The starting design is a 65-residue minibinder that lays two helices against a bacterial polymerase beta nucleotidyltransferase domain-containing protein.

Target: MTQRKISPKIKEITEKIVKEFQPEKIILFGSFAYGKPKPSSDIDLLIIKKSKKRKVERIKEVLMKVESDIPLGPVVYTPKEIQERLDLGDFFFQSIFKKGKLLYEK

Starting binder: SKAEINRLVAIFNRIQDESFDVRAAIAVLENRGLPGSEEARRLRRELERLYEARQRVYHEIRRAA

This is the structural model for those sequences.
């Protein structure tokens, strides 16, 4: 699926996540943000949200409550957890903030 | 069942964690000016395989939902 045809679907998914979870921020990363997307590519989303739940429970809620025609790769971190990963020098998280596409910010 | 969904989500999360490690390794190589190296190509193939597995688990989760 091309970037032009995927953009409305990403917008729809973003709106569903905002309505359901009221996160602080959503950033698109991976193939659709800065890679070469294929017809089989997933939509990779970093969702930043304050939460006292375990990481696996946060992911479960997104997967169960957000319907999508295109498979989702939700990553749900708290602001504190994001800062911890950045302080450790994690290149993966650094690349998301450098090259990712901001979809939503409170 | 709730137990099956929990198991599938745990698998999904484990695949994601592995993919993050692979992405970090690729980013190191890119930062060193080696995006076309054999090691980088091997890591991208591994990442593709992980995402294919994640996608299969995603569809199982949606079916069970």
């Amino acid at each position: 699926m091309t970037q032009r045809k995927i953009s409305p679907k990403i917008k729809e998914i973003t709106e569903k996540i905002v309505k359901e979870f009221q996160p602080e921020k959503i950033i698109l990363f991976g193939s659709f943000a800065y890679g070469k997307p294929k017809p089989s590519s997933d939509i990779d989303l970093l969702i930043i949200k304050k939460s006292k739940k375990r990481k696996v429970e946060r992911i479960k809620e997104v997967l169960m409550k957000v319907e999508s025609d295109i498979p989702l790769g939700p990553v749900v971190y708290t602001p504190k957890e994001i800062q911890e990963r950045l302080d450790l020098g994690d290149f993966f998280f650094q690349s998301i903030f450098k090259k990712g596409k901001l979809l939503y910010e409170k | 069942s709730k137990a099956e969904i929990n198991r599938l989500v745990a698998i999904f999360n484990r695949i994601q964690d592995e993919s993050f490690d692979v992405r970090a390794a690729i980013a190191v190589l890119e930062n060193r000016g080696l995006p076309g190296s054999e090691e980088a190509r091997r890591l991208r193939r591994e990442l593709e395989r992980l995402y294919e597995a994640r996608q299969r688990v995603y569809h199982e989760i949606r079916r069970a939902a």

On the binder's first helix, Phe12 rests against target Ile59, Leu63 and Pro74, and Phe20 against target Val75 and Phe92. On the second, Tyr58 covers target Leu63, Pro71 and Leu72, while Arg54 pairs with target Asp42 and Asp44.

All structures and binding outcomes here are computed, with no measurements behind them. Each step alters the reference, the best design so far, initially the starting one. Residues are the binder's unless marked as the target's.

## Step 1

Does the Arg23Val, Ala65Tyr variant bind worse than the reference?

Prediction: No, they are comparable. Val23 gives up the salt bridge to target Asp44 but still touches target Phe92. Tyr65, like alanine, meets target Met64. The bridge appears dispensable here.

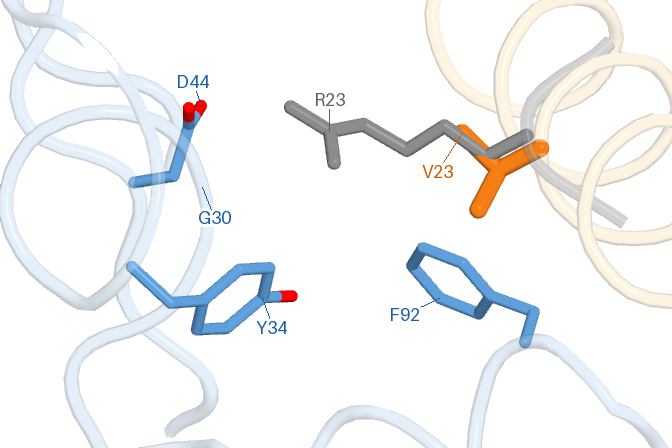
Arg23Val beside target Asp44 and Phe92, with the old side chain gray, the new one orange and target residues blue. The close-ups each come from a single predicted structure, whose polar contacts are dashed; the text counts only contacts that most of the models share.

## Step 2

Are Ala27Glu, Arg54Ile and Ala65Lys together positive, negative or null for affinity?

Prediction: Strongly negative, most likely. Glu27 and Lys65 gain salt bridges to target Lys99 and Glu67, but Ile54 cannot pair with target Asp42 and Asp44. Leaving those acids without Arg54 may outweigh the gains.

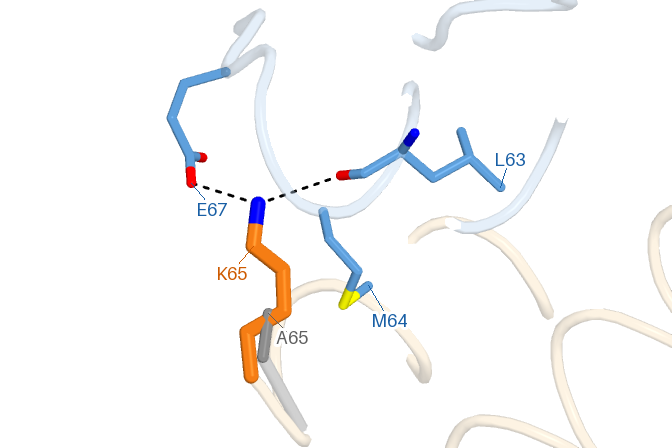
Ala65Lys with target Leu63, Met64 and Glu67.

## Step 3

How do Ala10Ser and Phe12Met affect binding?

Prediction: They leave it about as it is. Position 10 only grazes target Val56 either way. Met12 loses most of the ring's packing, but new contacts, including an Asp17 salt bridge to target Lys55, may compensate.

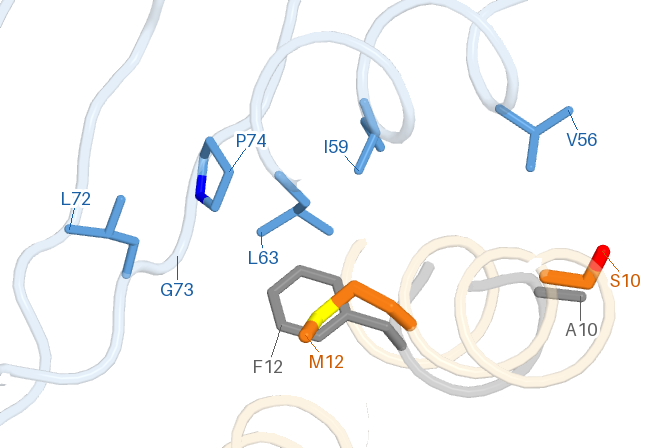
Phe12Met and Ala10Ser near target Val56, Ile59, Leu63 and Pro74.

## Step 4

What do Ile5Phe and Tyr58Arg do to affinity?

Prediction: They lower it sharply. Phe5 adds target Lys60 to its contact with target Met64. Arg58 keeps target Leu63 but loses Pro71 and Leu72, and neighboring hydrogen bonds disappear. A charge probably suits this nonpolar patch poorly.

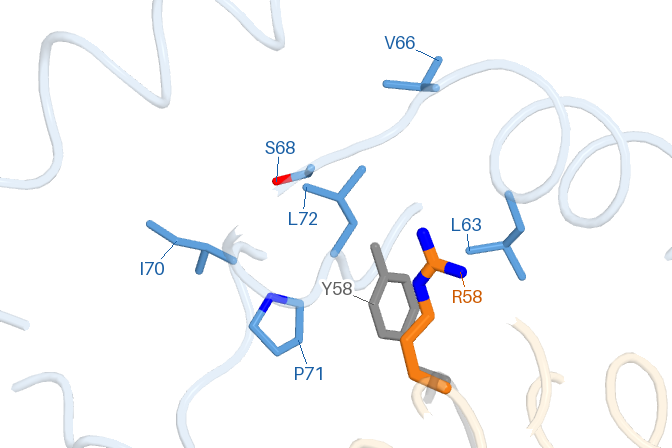
Tyr58Arg with target Leu63, Pro71 and Leu72.

## Step 5

Do Phe12Ser, Tyr51Phe and Gln55Tyr weaken the interaction?

Prediction: Yes, greatly. The binder cannot be placed reliably, so its new contacts are unknown. Serine removes a large hydrophobic group, and Tyr55 replaces a hydrogen-bond partner of target Ser40 and Asp42; either could contribute.

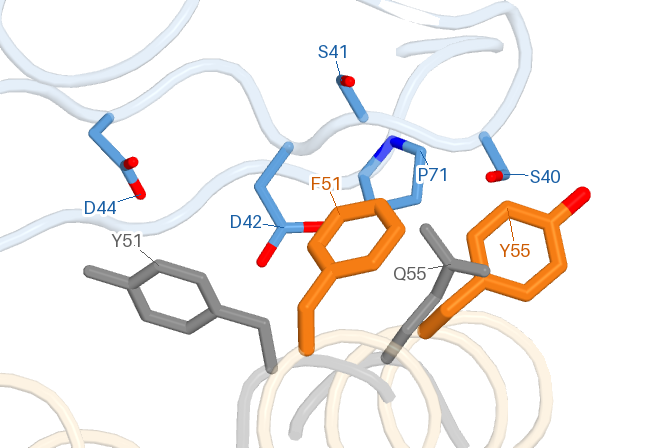
Gln55Tyr and Tyr51Phe near target Ser40, Asp42 and Asp44.

## Step 6

Is binding worse with Ile5Phe, Phe20Tyr and Ala65Thr?

Prediction: No, it is similar. Tyr20 trades target Val75 for Phe93 and hydrogen-bonds to target Asp90, while Thr65 lets go of target Met64. Phe5 is tolerated here, which points to Arg58 as the likelier problem in step 4.

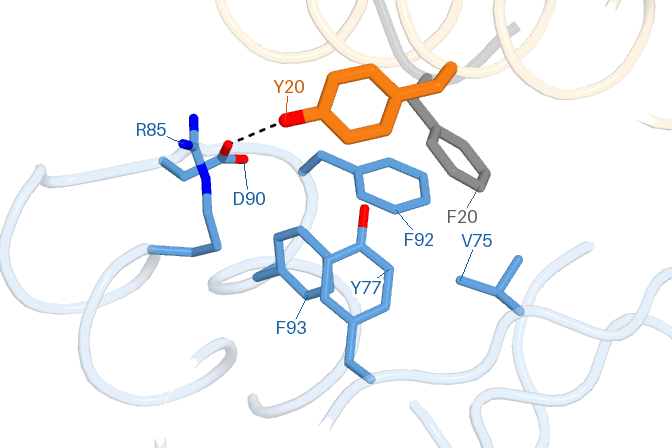
Phe20Tyr with target Val75, Asp90, Phe92 and Phe93.

## Step 7

How do Ile5Met and Phe12Tyr rate for affinity?

Prediction: Negative, most likely. Met5 still meets target Met64. Tyr12 hydrogen-bonds to the backbone of target Leu72 but loses target Pro74. Its hydroxyl may be costly to bury among nonpolar groups.

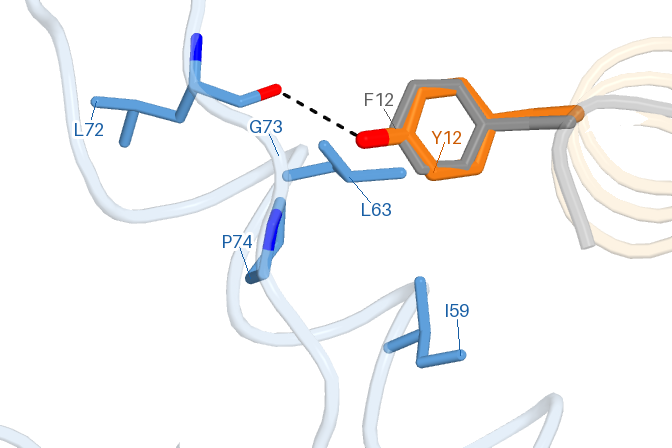
Phe12Tyr with target Ile59, Leu63, Leu72 and Pro74.

## Step 8

What effect do Asn13Thr and Val28Thr have on binding?

Prediction: They boost it. Thr13 reaches target Ile59 as well as Val56, plausibly because its methyl group suits those hydrophobic side chains. Thr28 eases away from target Phe91. Elsewhere, Asp17 pairs with target Lys55 and Phe20 gains target Phe93. Neither change is isolated, and both carry forward into the new reference.

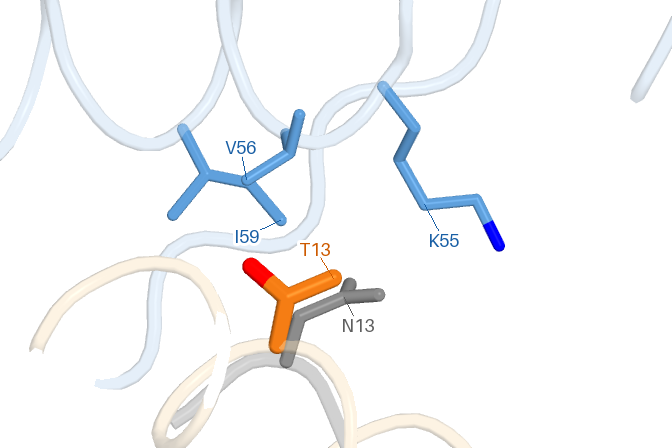
Asn13Thr with target Lys55, Val56 and Ile59.

## Step 9

Where do Arg23Lys, Gln55Met and Tyr58Phe take affinity?

Prediction: Down. Lys23 still touches target Phe92. Met55 loses hydrogen bonds to target Ser40 and Asp42, and Phe58 loses one to the backbone of target Ser68. Both keep their packing, so the missing polar contacts may matter.

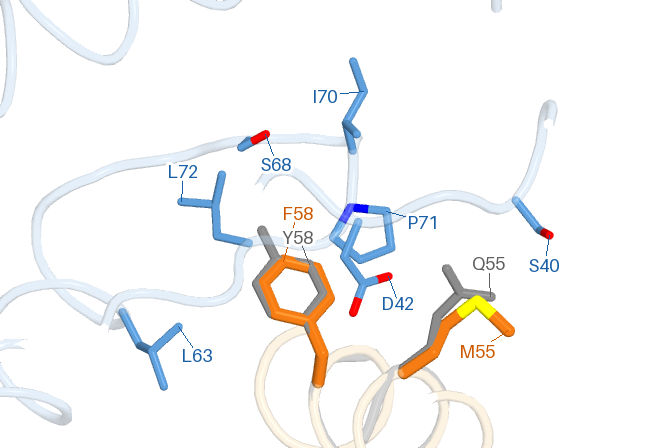
Tyr58Phe and Gln55Met with target Ser40, Asp42, Ser68 and Pro71.

## Step 10

Is the interaction weakened by Ala24Lys and Arg54Glu?

Prediction: Yes, severely. Glu54 faces target Asp42 and Asp44 with the same charge, probably turning attraction into repulsion. Lys24 pairs with target Asp90 but also sits near the positive target Arg85.

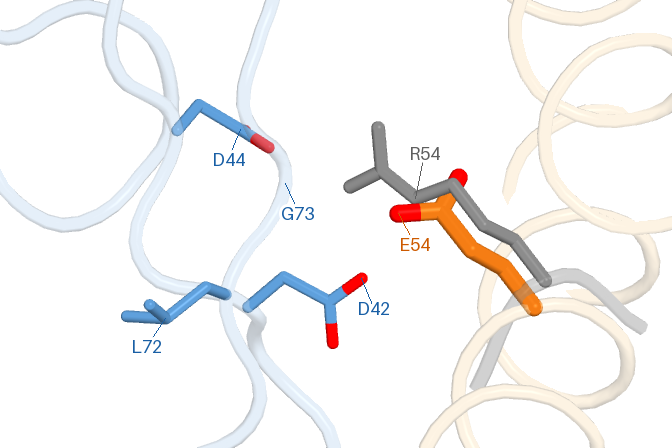
Arg54Glu beside target Asp42 and Asp44.

## Step 11

Does a variant with Asn31His, Tyr51Leu and Gln55Arg bind worse than the reference?

Prediction: No, it binds better. Arg55 retains the backbone hydrogen bond to target Ser40 and turns the hydrogen bond to target Asp42 into a salt bridge, a sensible match for this acidic region. His31 keeps contact with target Phe91, and Leu51 remains peripheral. The three share the credit and join the reference.

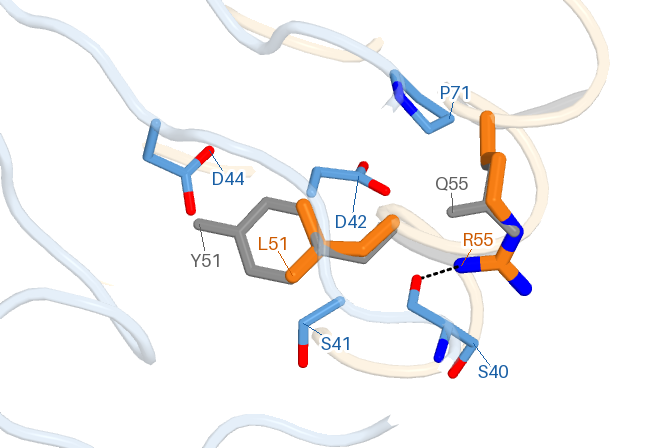
Gln55Arg and Tyr51Leu with target Ser40, Asp42 and Pro71.

## Step 12

Are Arg23Leu and Leu51Ala positive, negative or null for affinity?

Prediction: Negative, most likely. Leu23 keeps target Phe92 but drops the bridge to target Asp44; position 51 only brushes target Asp42 either way. Step 1 tolerated losing that bridge, so the contacts do not settle the cause.

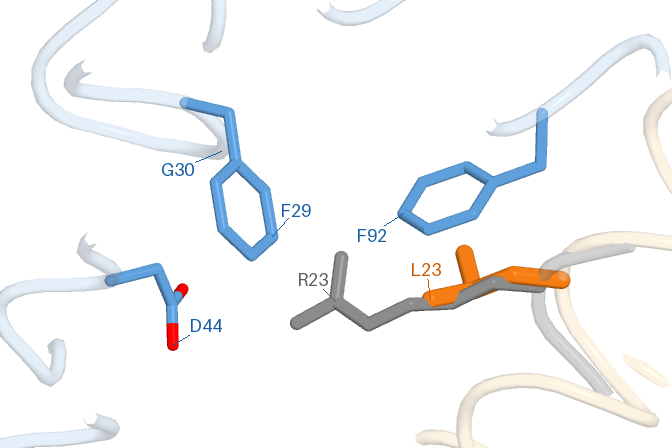
Arg23Leu near target Asp44 and Phe92.

## Step 13

How do Tyr58Trp and Arg62Ile alter binding?

Prediction: They leave it much the same. Trp58 keeps target Pro71 and shifts from target Leu63 and Leu72 toward Ser68 and Ile70. Ile62 forfeits a salt bridge to target Glu67 and a backbone hydrogen bond. The broad ring may offset those losses.

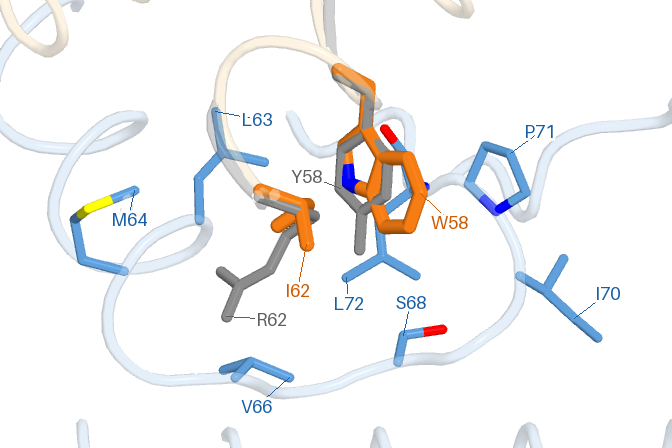
Tyr58Trp and Arg62Ile with target Leu63, Ser68, Ile70 and Pro71.

## Step 14

What do Phe20Met and Glu60Gln do to affinity?

Prediction: They leave it roughly unchanged. Met20 loses target Phe29 but still reaches Val75, Phe92 and Phe93, suggesting that a flexible hydrophobic chain can replace the ring. Position 60 makes no lasting target contact in either form.

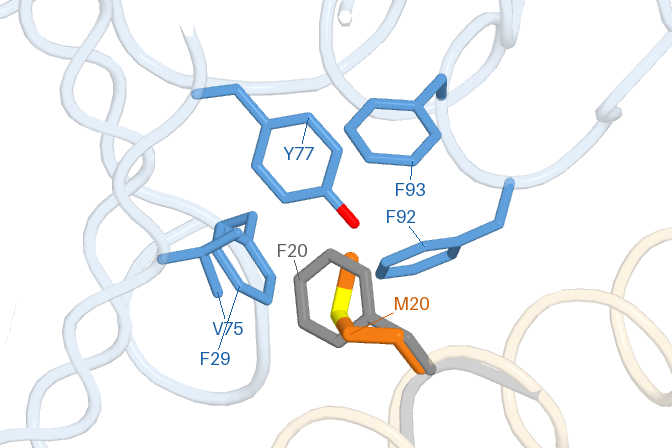
Phe20Met with target Phe29, Val75, Phe92 and Phe93.

## Step 15

Do Arg23Lys, Ala27Gly and Arg62Glu weaken the interaction?

Prediction: Yes, they do. Salt bridges from position 23 to target Asp44 and from position 62 to target Glu67 both vanish. Gly27 loses most of alanine's packing on target Phe91 and Phe92, and may also loosen the helix.

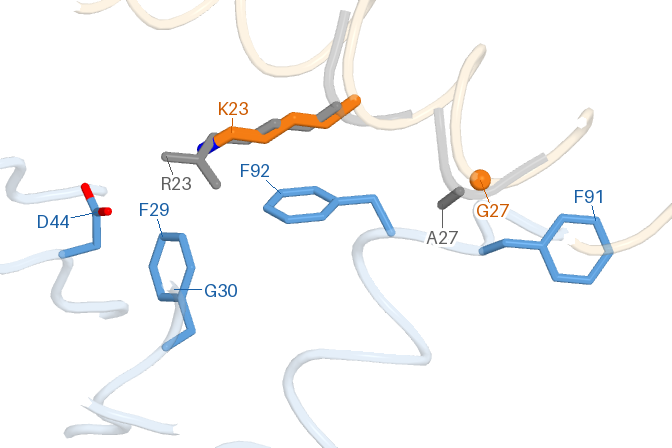
Arg23Lys and Ala27Gly near target Asp44, Phe91 and Phe92.

## Step 16

Is the Phe20Leu, Arg55Met variant a poorer binder than the reference?

Prediction: No, they are on a par. Leu20 holds target Val75 and Phe92, exchanging target Phe29 and Phe93 for Tyr77. Met55 keeps only target Pro71. This cautions against crediting Arg55 alone for step 11, or blaming Met55 alone for step 9.

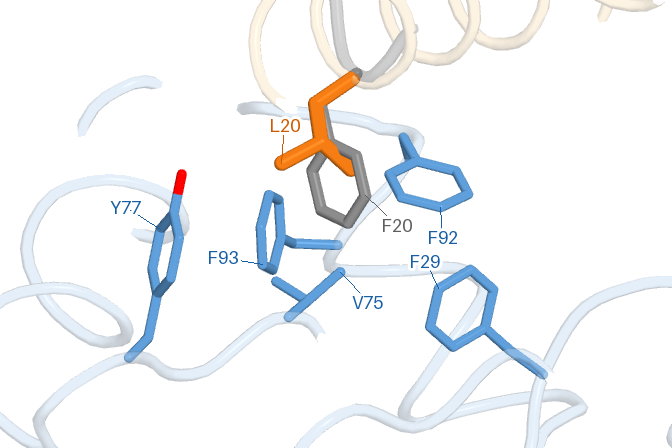
Phe20Leu with target Val75, Tyr77 and Phe92.

## Step 17

How do Gln16Arg, Tyr58Leu and Ala65Met rate for affinity?

Prediction: Very negative, most likely. Arg16 loses glutamine's hydrogen bonds to the backbone of target Gly73 and Pro74. Leu58 keeps its hydrophobic partners but not the bond to target Ser68, while Met65 stays on target Met64. Packing alone seems unable to replace those backbone contacts.

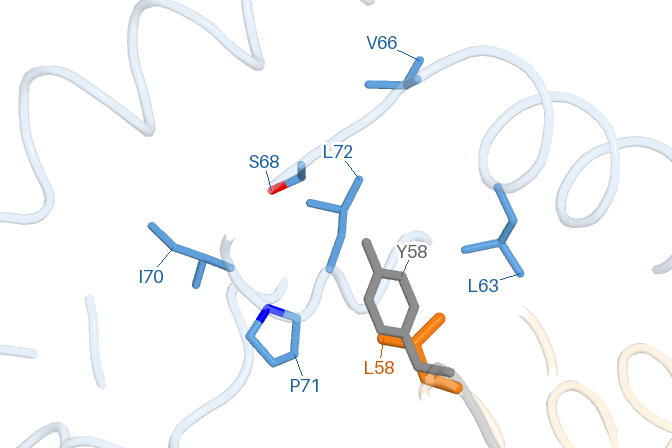
Tyr58Leu with target Leu63, Ser68, Pro71 and Leu72.

## Step 18

What effect do Phe20Ala, Arg23Glu and Arg62Tyr have on binding?

Prediction: They erode it. Ala20 retains only target Phe92, probably leaving the hydrophobic patch underfilled. Glu23 cannot pair with target Asp44, and Tyr62 merely rests on target Glu67 where arginine forms a salt bridge.

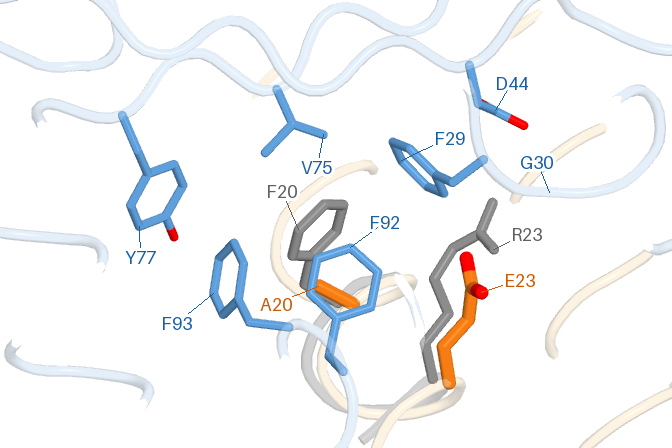
Phe20Ala and Arg23Glu near target Asp44, Val75, Phe92 and Phe93.

## What the predictions favor

The best design comes from step 11 and carries Asn13Thr, Val28Thr, Asn31His, Tyr51Leu and Gln55Arg. It is predicted to bind far better than the start, with a confidently modelled interface.

Final binder: SKAEINRLVAIFTRIQDESFDVRAAIATLEHRGLPGSEEARRLRRELERLLEARRRVYHEIRRAA

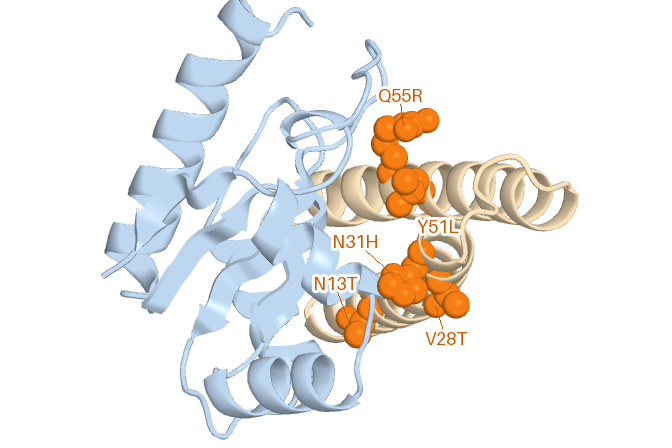
The final complex, with the target pale blue, the binder pale orange and side chains that differ from the start as orange spheres.

Because changes come in groups, preferences at single positions are inferences. The predictions favor three hydrophobic anchors. Position 12 suits phenylalanine or methionine against target Ile59 and Leu63. Position 20 needs bulk near target Phe92, with phenylalanine, tyrosine, methionine and leucine all accommodated. Position 58 suits tyrosine or tryptophan over target Pro71.

Around these, the predictions favor Arg54 facing target Asp42 and Asp44, Gln16 bonding to the target backbone, and Thr13 beside target Val56 and Ile59. Arginines at 23, 55 and 62 also meet target acids, though each can be replaced in some combination.

The changes to avoid are those seen in designs predicted to bind worse: removing or reversing the charge at 54, serine or tyrosine at 12, alanine at 20, arginine at 16, and arginine, leucine or phenylalanine at 58.